# Sequence changes in a minibinder against a takeout-like protein

Target, a takeout-like protein from Tenebrionidae: MKRFILFLCFAFCENAKLPPNFQKCNRNQADLKECVLKAAQNGISQLTRAYDKINIPNLEPFEVPEVIVGQGSGTVAVDQNFKNCKFSGFYKMKLEQFEFDFDKKILHILGTFPDITKKCDYELDGKVLLLPIKGTGKSTVVLENLVADVVFPFEEY

Starting minibinder, 71 residues: MEPEFRVYKKNKSDDDDDDSDDARIAAKPIAQILLNLAIKVFDFGDDDDEESIKKMLKKIIKQATKELNKN

In the starting model, the binder's strand paired through backbone hydrogen bonds with target Asn145, Val147, Asp149 and Val151. Helix 1 lay against a hydrophobic surface that included target Phe62, Phe90, Met93 and Phe98, and helix 2 ran beside target Phe152 to Tyr157.

All structures and binding outcomes here are computed predictions, with no measurements behind them. Each variant was compared with its parent, the best design up to that point.

## 1. p.Lys9Phe + p.Ser52Phe

Binder Lys9, in the strand, grazed target Glu144 to Leu146, while Ser52, in helix 2, hydrogen-bonded to the backbone of target Tyr157. When introduced together, the phenylalanines had essentially no effect on predicted binding, and the parent was kept. Phe9 met target Leu143 and Leu146, and Phe52 met target Glu156 and Tyr157. The lost hydrogen bond and contacts lost elsewhere may have offset this added packing.

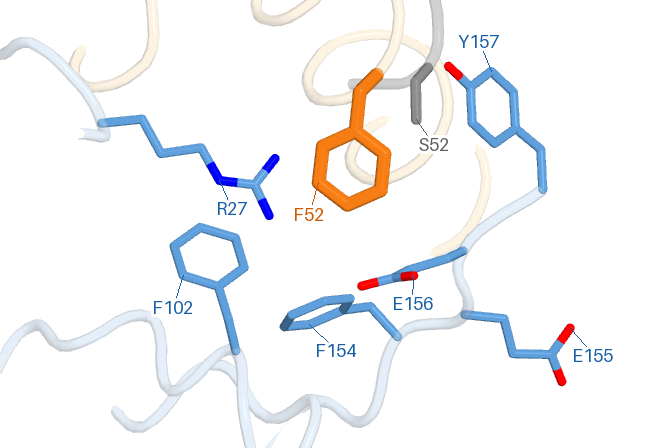
The p.Ser52Phe site, with the old side chain in gray, the new one in orange, and target residues including Glu156 and Tyr157 in blue. Throughout, dashed lines are the polar contacts of just the one model drawn; only those that persist from model to model count as bonds in the text.

## 2. p.Arg6Leu + p.Ile30Asp

Binder Arg6 formed a salt bridge from the strand to target Asp149, and Ile30, in helix 1, lay against target Phe90 and Phe113. Relative to the parent, the changes weakened the predicted association and were dropped. The variant could not be placed reliably on the target. Burying a carboxylate among aromatic rings was a plausible cost, although removal of the salt bridge may also have contributed.

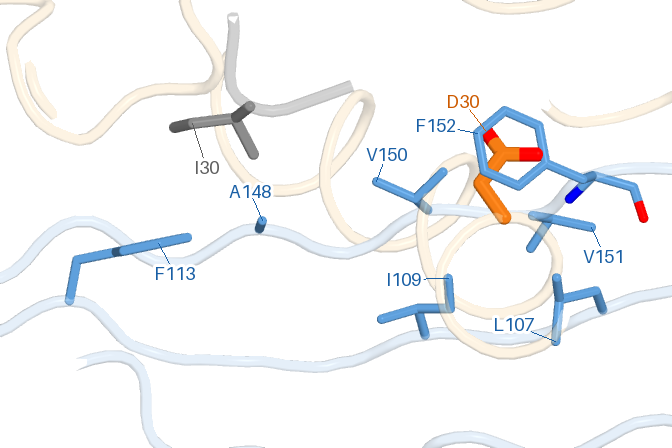
The p.Ile30Asp site near target Phe113, Ala148 and Val150, with the variant laid onto the parent's pose.

## 3. p.Ala26Leu + p.Leu34Trp

In helix 1, Ala26 scarcely reached target Phe87, Leu143 and Leu146, while Leu34 contacted target Met93, Ile109 and Val150. The variant was a predicted improvement on the parent and replaced it. Leu26 engaged target Phe87, Ile116 and Leu143. Trp34 kept the old contacts and added target Leu95, Gly111, Phe113 and Ala148. The larger side chains probably filled vacant hydrophobic space, though their contributions were not separated.

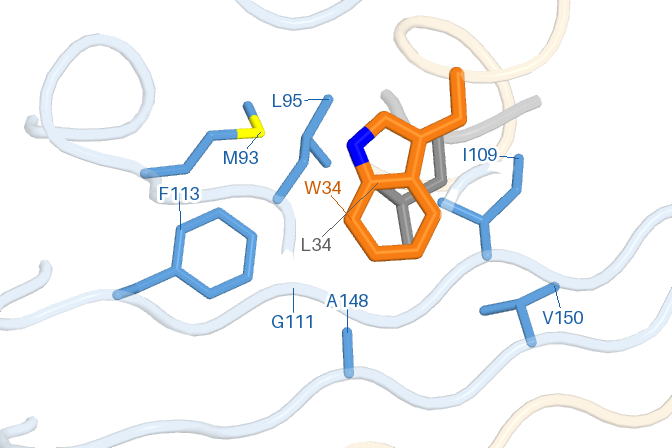
The p.Leu34Trp site among target Met93, Leu95, Ile109, Phe113 and Val150.

## 4. p.Met56Glu

Binder Met56, in helix 2, rested against target Phe100, Phe102 and Phe154. When introduced here, glutamate impaired predicted binding and was not kept. Glu56 left the aromatic cluster and hydrogen-bonded to the backbone of target Glu155. That bond apparently did not compensate for losing a flexible, nonpolar side chain among the rings.

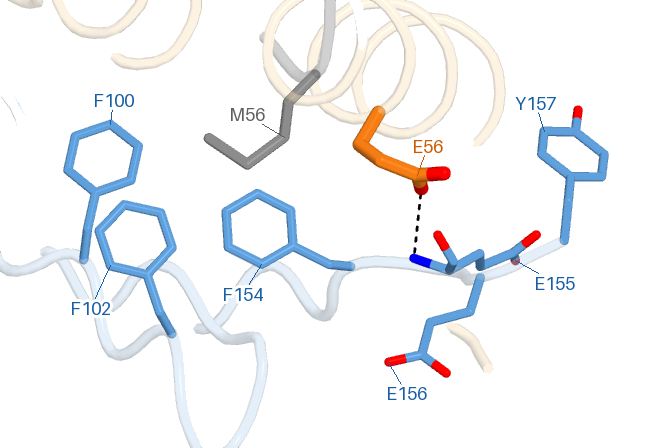
The p.Met56Glu site with target Phe100, Phe102, Phe154 and Glu155.

## 5. p.Lys9Phe + p.Lys40Leu + p.Ser52Gly

Binder Lys40, in helix 1, touched target Phe22, whereas Lys9 only brushed the target strand and Ser52 now hardly met target Tyr157. Relative to the parent, the changes strengthened the predicted association, and all were carried forward. Phe9 covered target Leu143 and Leu146, Leu40 engaged target Leu18, Phe22 and Leu47, and Gly52 remained marginal.

Exchanging lysines for nonpolar residues probably suited these hydrophobic patches. However, p.Lys9Phe had also appeared in variant 1 without a net gain, and no single change could be credited.

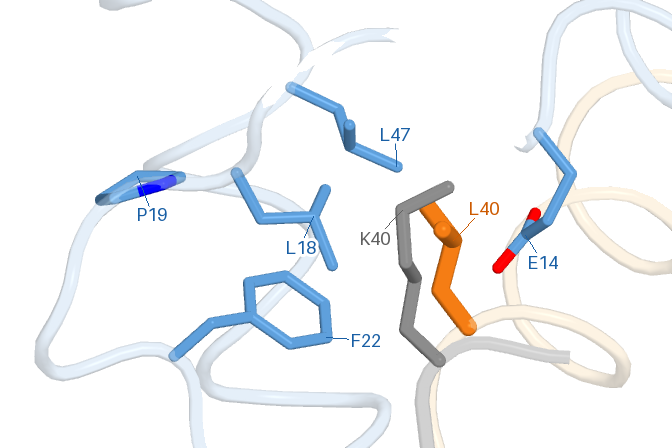
The p.Lys40Leu site with target Leu18, Phe22 and Leu47.

## 6. p.Tyr8Ile

Binder Tyr8, in the strand, lay against target Val147 and paired with its backbone. On introduction, isoleucine severely impaired predicted binding and was rejected. The strand slipped by two residues: Ile8 paired with target Asp149, binder Lys10 paired with target Val147, and the original backbone bonds of binder Glu4 and Arg6 were lost. Isoleucine generally suits strands, so the tyrosine's specific packing may have helped set the register.

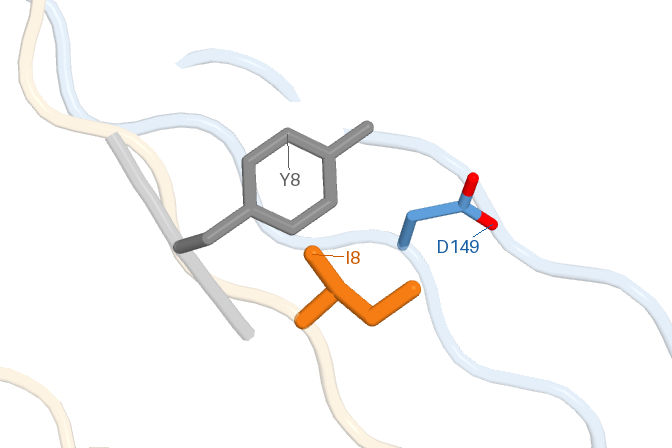
The p.Tyr8Ile site with target Asp149, with the parent laid onto the new pose.

## 7. p.Leu37Ile + p.Leu57Val

Leu37, in helix 1, contacted target Gly43, Ile44, Leu47 and Phe98, and Leu57, in helix 2, touched target Phe100. Against the parent, the pair weakened the modelled association and was discarded. Ile37 gained target Ala40 but lost Gly43 and Leu47, while Val57 made no lasting contact. Shorter reach at position 57, or the poorer helix compatibility of β-branched residues, could explain the decline.

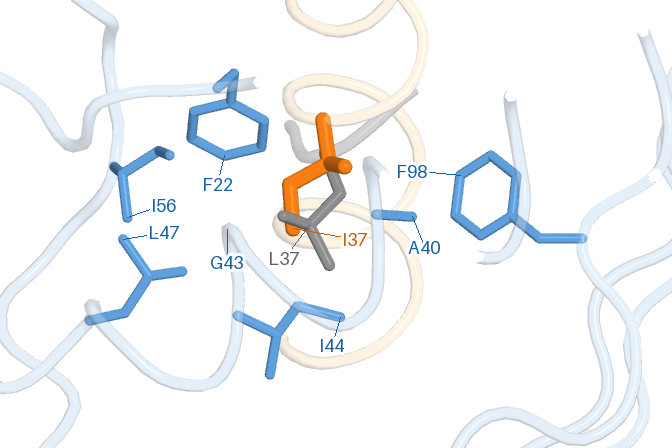
The p.Leu37Ile site with target Ala40, Ile44, Leu47 and Phe98.

## 8. p.Leu26Tyr + p.Phe42Arg

Leu26, in helix 1, now lay against target Phe87, Phe90 and Leu146. Phe42, in the loop between the binder's helices, contacted target Arg27 and Phe100. Relative to the parent, the changes greatly weakened the predicted association and were dropped. No dependable bound arrangement emerged, so any explanation remained tentative. Tyrosine may have crowded a nonpolar site, and arginine would have brought a like charge close to target Arg27.

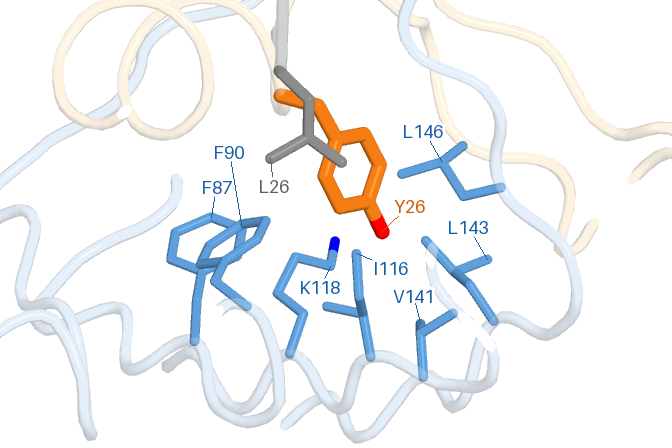
The p.Leu26Tyr site with target Phe87, Phe90 and Leu146.

## 9. p.Asn36Gln + p.Leu37Arg + p.Asn71Ile

In helix 1, Asn36 touched target Phe10 and hydrogen-bonded to the backbone of target Ala11, while Leu37 sat among target Gly43, Ile44, Leu47 and Phe98. The binder's terminal Asn71 grazed target Arg3. The variant was a predicted regression from the parent and was not kept. Gln36 lost the hydrogen bond, Arg37 retained only target Leu47, bonding to its backbone, and Ile71 found no stable partner. The losses in helix 1 seemed the likelier cause.

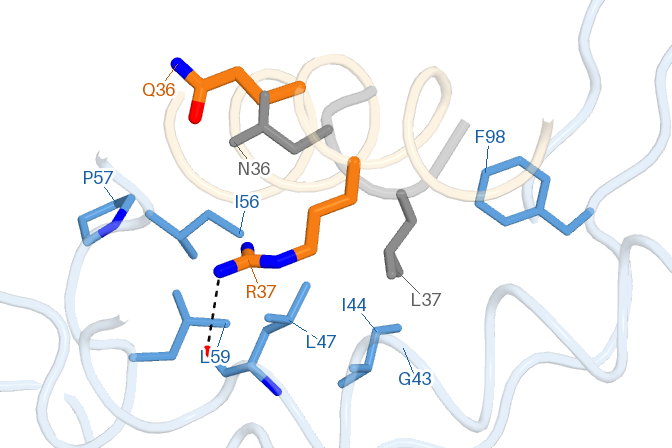
The p.Asn36Gln + p.Leu37Arg sites with target Ile44, Leu47, Pro57 and Phe98.

## 10. p.Leu57Phe

Binder Leu57, in helix 2, contacted target Phe100. When introduced here, phenylalanine greatly improved predicted binding, and this variant became the parent. Phe57 kept target Phe100 and also reached target Phe12, while binder Phe42 gained target Phe102. The larger ring probably bridged the target's aromatic groups, consistent with the loss of contact when valine occupied this position in variant 7.

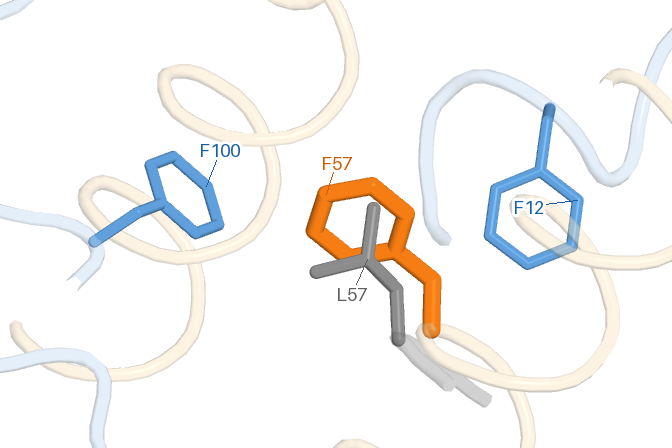
The p.Leu57Phe site with target Phe12 and Phe100.

## 11. p.Gly52Phe + p.Met56Glu

In helix 2, Gly52 lay at the fringe of target Tyr157, and Met56 rested on target Phe154. Relative to the parent, the pair sharply weakened the predicted association and was rejected. Phe52 reached target Phe100, Phe102 and Phe154, and Glu56 stayed against Phe154, but binder Arg6 lost its salt bridge. Glutamate had already been unfavorable alone, whereas Phe52 was tolerated in variant 1, so the charge at position 56 probably contributed.

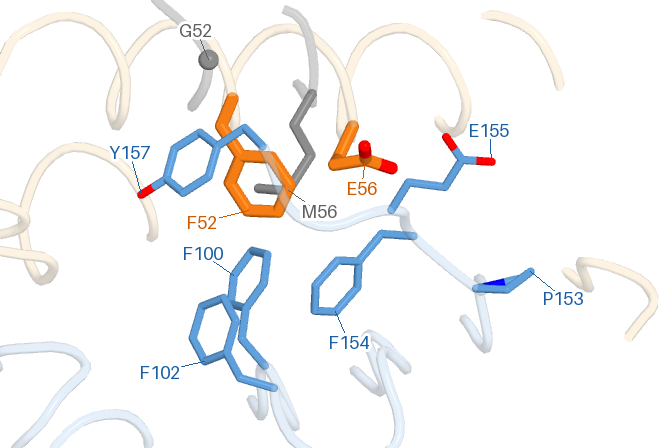
The p.Gly52Phe + p.Met56Glu sites near target Phe100, Phe102 and Phe154, with the parent laid onto the new pose.

## 12. p.Lys10Leu + p.Gln32Lys + p.Lys55Phe

Binder Lys10, just past the strand, paired with target Asn145 and touched target Val147. Gln32, in helix 1, contacted target Leu8 and Leu59 and hydrogen-bonded to the backbone of target Cys9. Lys55, in helix 2, lay on target Tyr157. The variant was a large predicted regression, and the parent stood. Leu10 preserved the old contacts, but Lys32 disengaged and Phe55 only skimmed Tyr157, suggesting that the cost arose at positions 32 or 55.

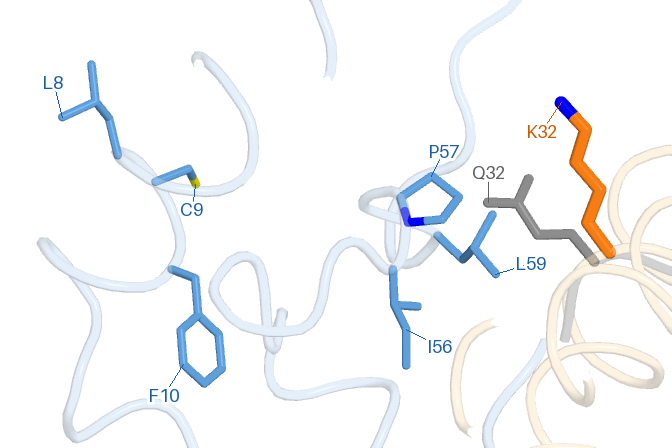
The p.Gln32Lys site with target Leu8, Cys9 and Leu59.

## 13. p.Val7Gly + p.Lys55Arg

Binder Val7, in the strand, sat against target Leu146 and Ala148, and Lys55 contacted target Tyr157. When introduced together, the changes severely impaired predicted binding and were discarded. Arg55 still reached Tyr157, whereas Gly7 made only glancing contact. Glycine was the likelier cause, since it removes side-chain packing and makes a strand more flexible, but it was not tested alone.

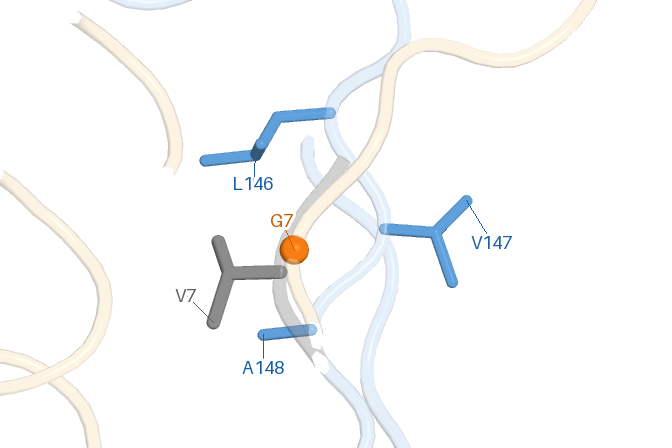
The p.Val7Gly site with target Leu146, Val147 and Ala148.

## 14. p.Asp22Gln

Binder Asp22, in helix 1, formed a salt bridge with target Lys118 and touched target Leu143. Relative to the parent, glutamine did not appreciably alter the predicted association and was not adopted. Gln22 hydrogen-bonded to the same lysine and kept the leucine contact. A neutral polar group apparently served about as well as a charge here.

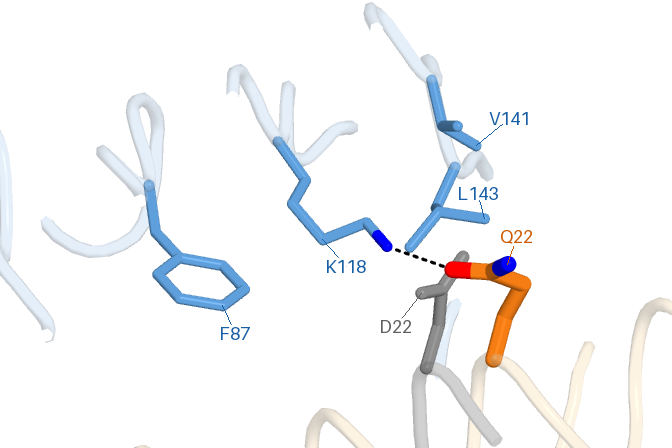
The p.Asp22Gln site with target Lys118 and Leu143.

## 15. p.Phe9Leu + p.Asp46Ile

Binder Phe9 covered target Leu143 and Leu146, while Asp46, in the loop between the helices, had no consistent target partner. The variant was a large predicted regression from the parent and was dropped. Leu9 still met both leucines, Ile46 brushed target Cys25, Arg27, Leu32 and Val36, and the binder shifted on the target. The contacts did not reveal which change was responsible.

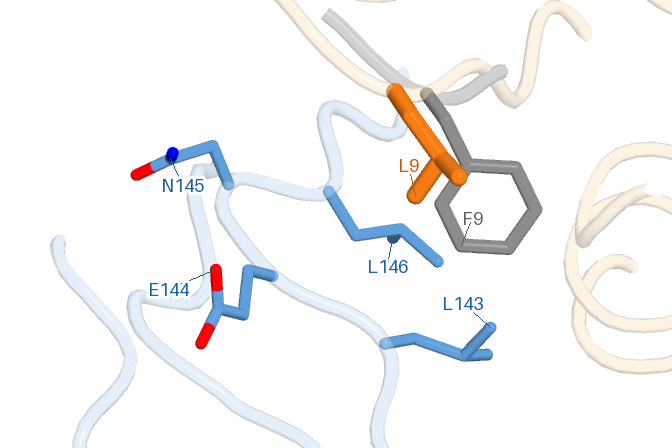
The p.Phe9Leu site with target Leu143 and Leu146.

## 16. p.Phe5Tyr + p.Ile61Thr

Binder Phe5, in the strand, contacted target Val150 and Phe152, and Ile61, in helix 2, contacted target Phe10 and Phe12. When introduced into the binder, the pair greatly impaired predicted binding and was not kept. Tyr5 retained only Val150, and Thr61 lost its hold on the target. Both changes brought hydroxyl groups into nonpolar surroundings, so either could have been costly.

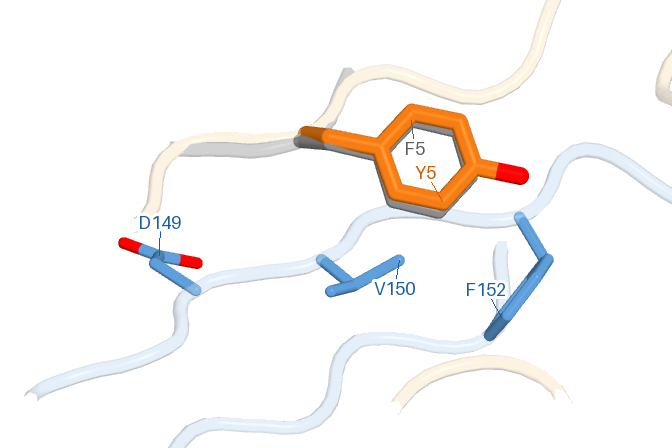
The p.Phe5Tyr site with target Val150 and Phe152.

## 17. p.Phe5Met

Binder Phe5, against target Val150 and Phe152, was here changed alone. Relative to the parent, methionine greatly weakened the predicted association and was rejected. Met5 lost target Phe152, and binder Ile25 and Leu26 also lost contacts. Because methionine is also nonpolar, the result suggested that the shape and rigidity of the phenyl ring mattered.

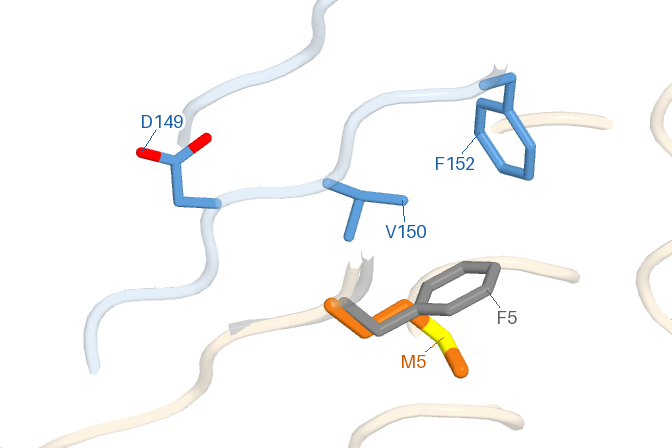
The p.Phe5Met site with target Val150 and Phe152.

## 18. p.Phe5Leu + p.Ile25Val + p.Gly52Gln

Binder Phe5 lay against target Val150 and Phe152, Ile25 in helix 1 touched target Phe87, and Gly52 grazed target Tyr157. The variant was a large predicted regression, and the parent was retained. Leu5 kept both partners, Val25 moved to target Val67, and Gln52 reached Tyr157. Loss of the ring at position 5 would fit variant 17, but the contacts did not settle the cause.

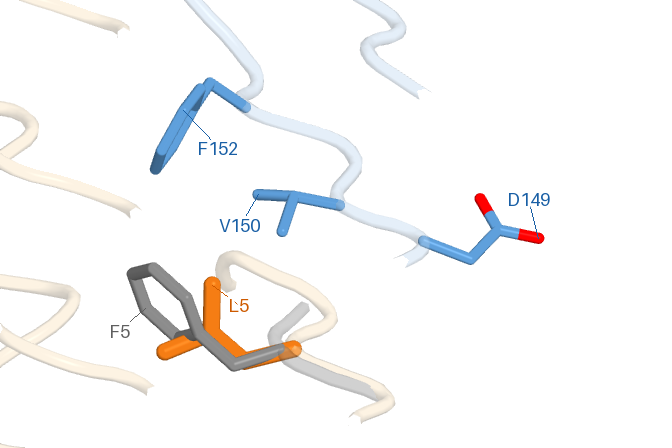
The p.Phe5Leu site with target Val150 and Phe152.

## Final design and target preferences

The best design overall was variant 10: MEPEFRVYFKNKSDDDDDDSDDARILAKPIAQIWLNLAILVFDFGDDDDEEGIKKMFKKIIKQATKELNKN

It carried p.Lys9Phe + p.Ala26Leu + p.Leu34Trp + p.Lys40Leu + p.Ser52Gly + p.Leu57Phe and was predicted to bind far better than the starting design, with a confidently modelled interface.

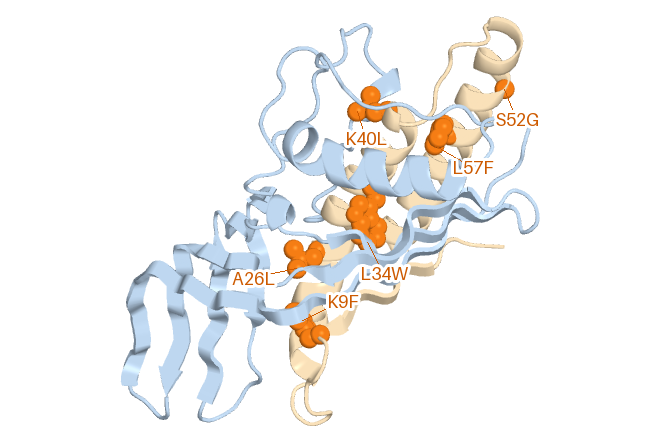
The final complex, with the target in pale blue, the binder in pale orange, and side chains that differ from the start as orange spheres.

The predictions favored a binder strand held in register with target Asn145 to Val151, carrying phenylalanine at position 5 and tyrosine at 8. Valine at 7 and phenylalanine at 9 added nonpolar packing. On the helices, they favored large hydrophobic side chains, most clearly Phe57 between target Phe12 and Phe100, with Met56 beside target Phe154. Binder Leu26, Trp34 and Leu40 arrived in favorable combinations, and Ile30, Leu37, Phe42 and Ile61 extended the nonpolar face. Polar groups fitted where they had partners: binder Gln32 and Asn36 bonded to the target backbone, and either aspartate or glutamine at 22 served target Lys118.

The predictions disfavored charge on the hydrophobic face, shown directly at position 56 and suggested by combined changes at 30, 37 and 42. Variants with smaller side chains at 7, 57 or 61 also fared worse, although each carried another change. Nonpolar character alone was not enough: methionine at 5 and isoleucine at 8 each cost much predicted binding, so the models favored keeping the original aromatic residues at both positions.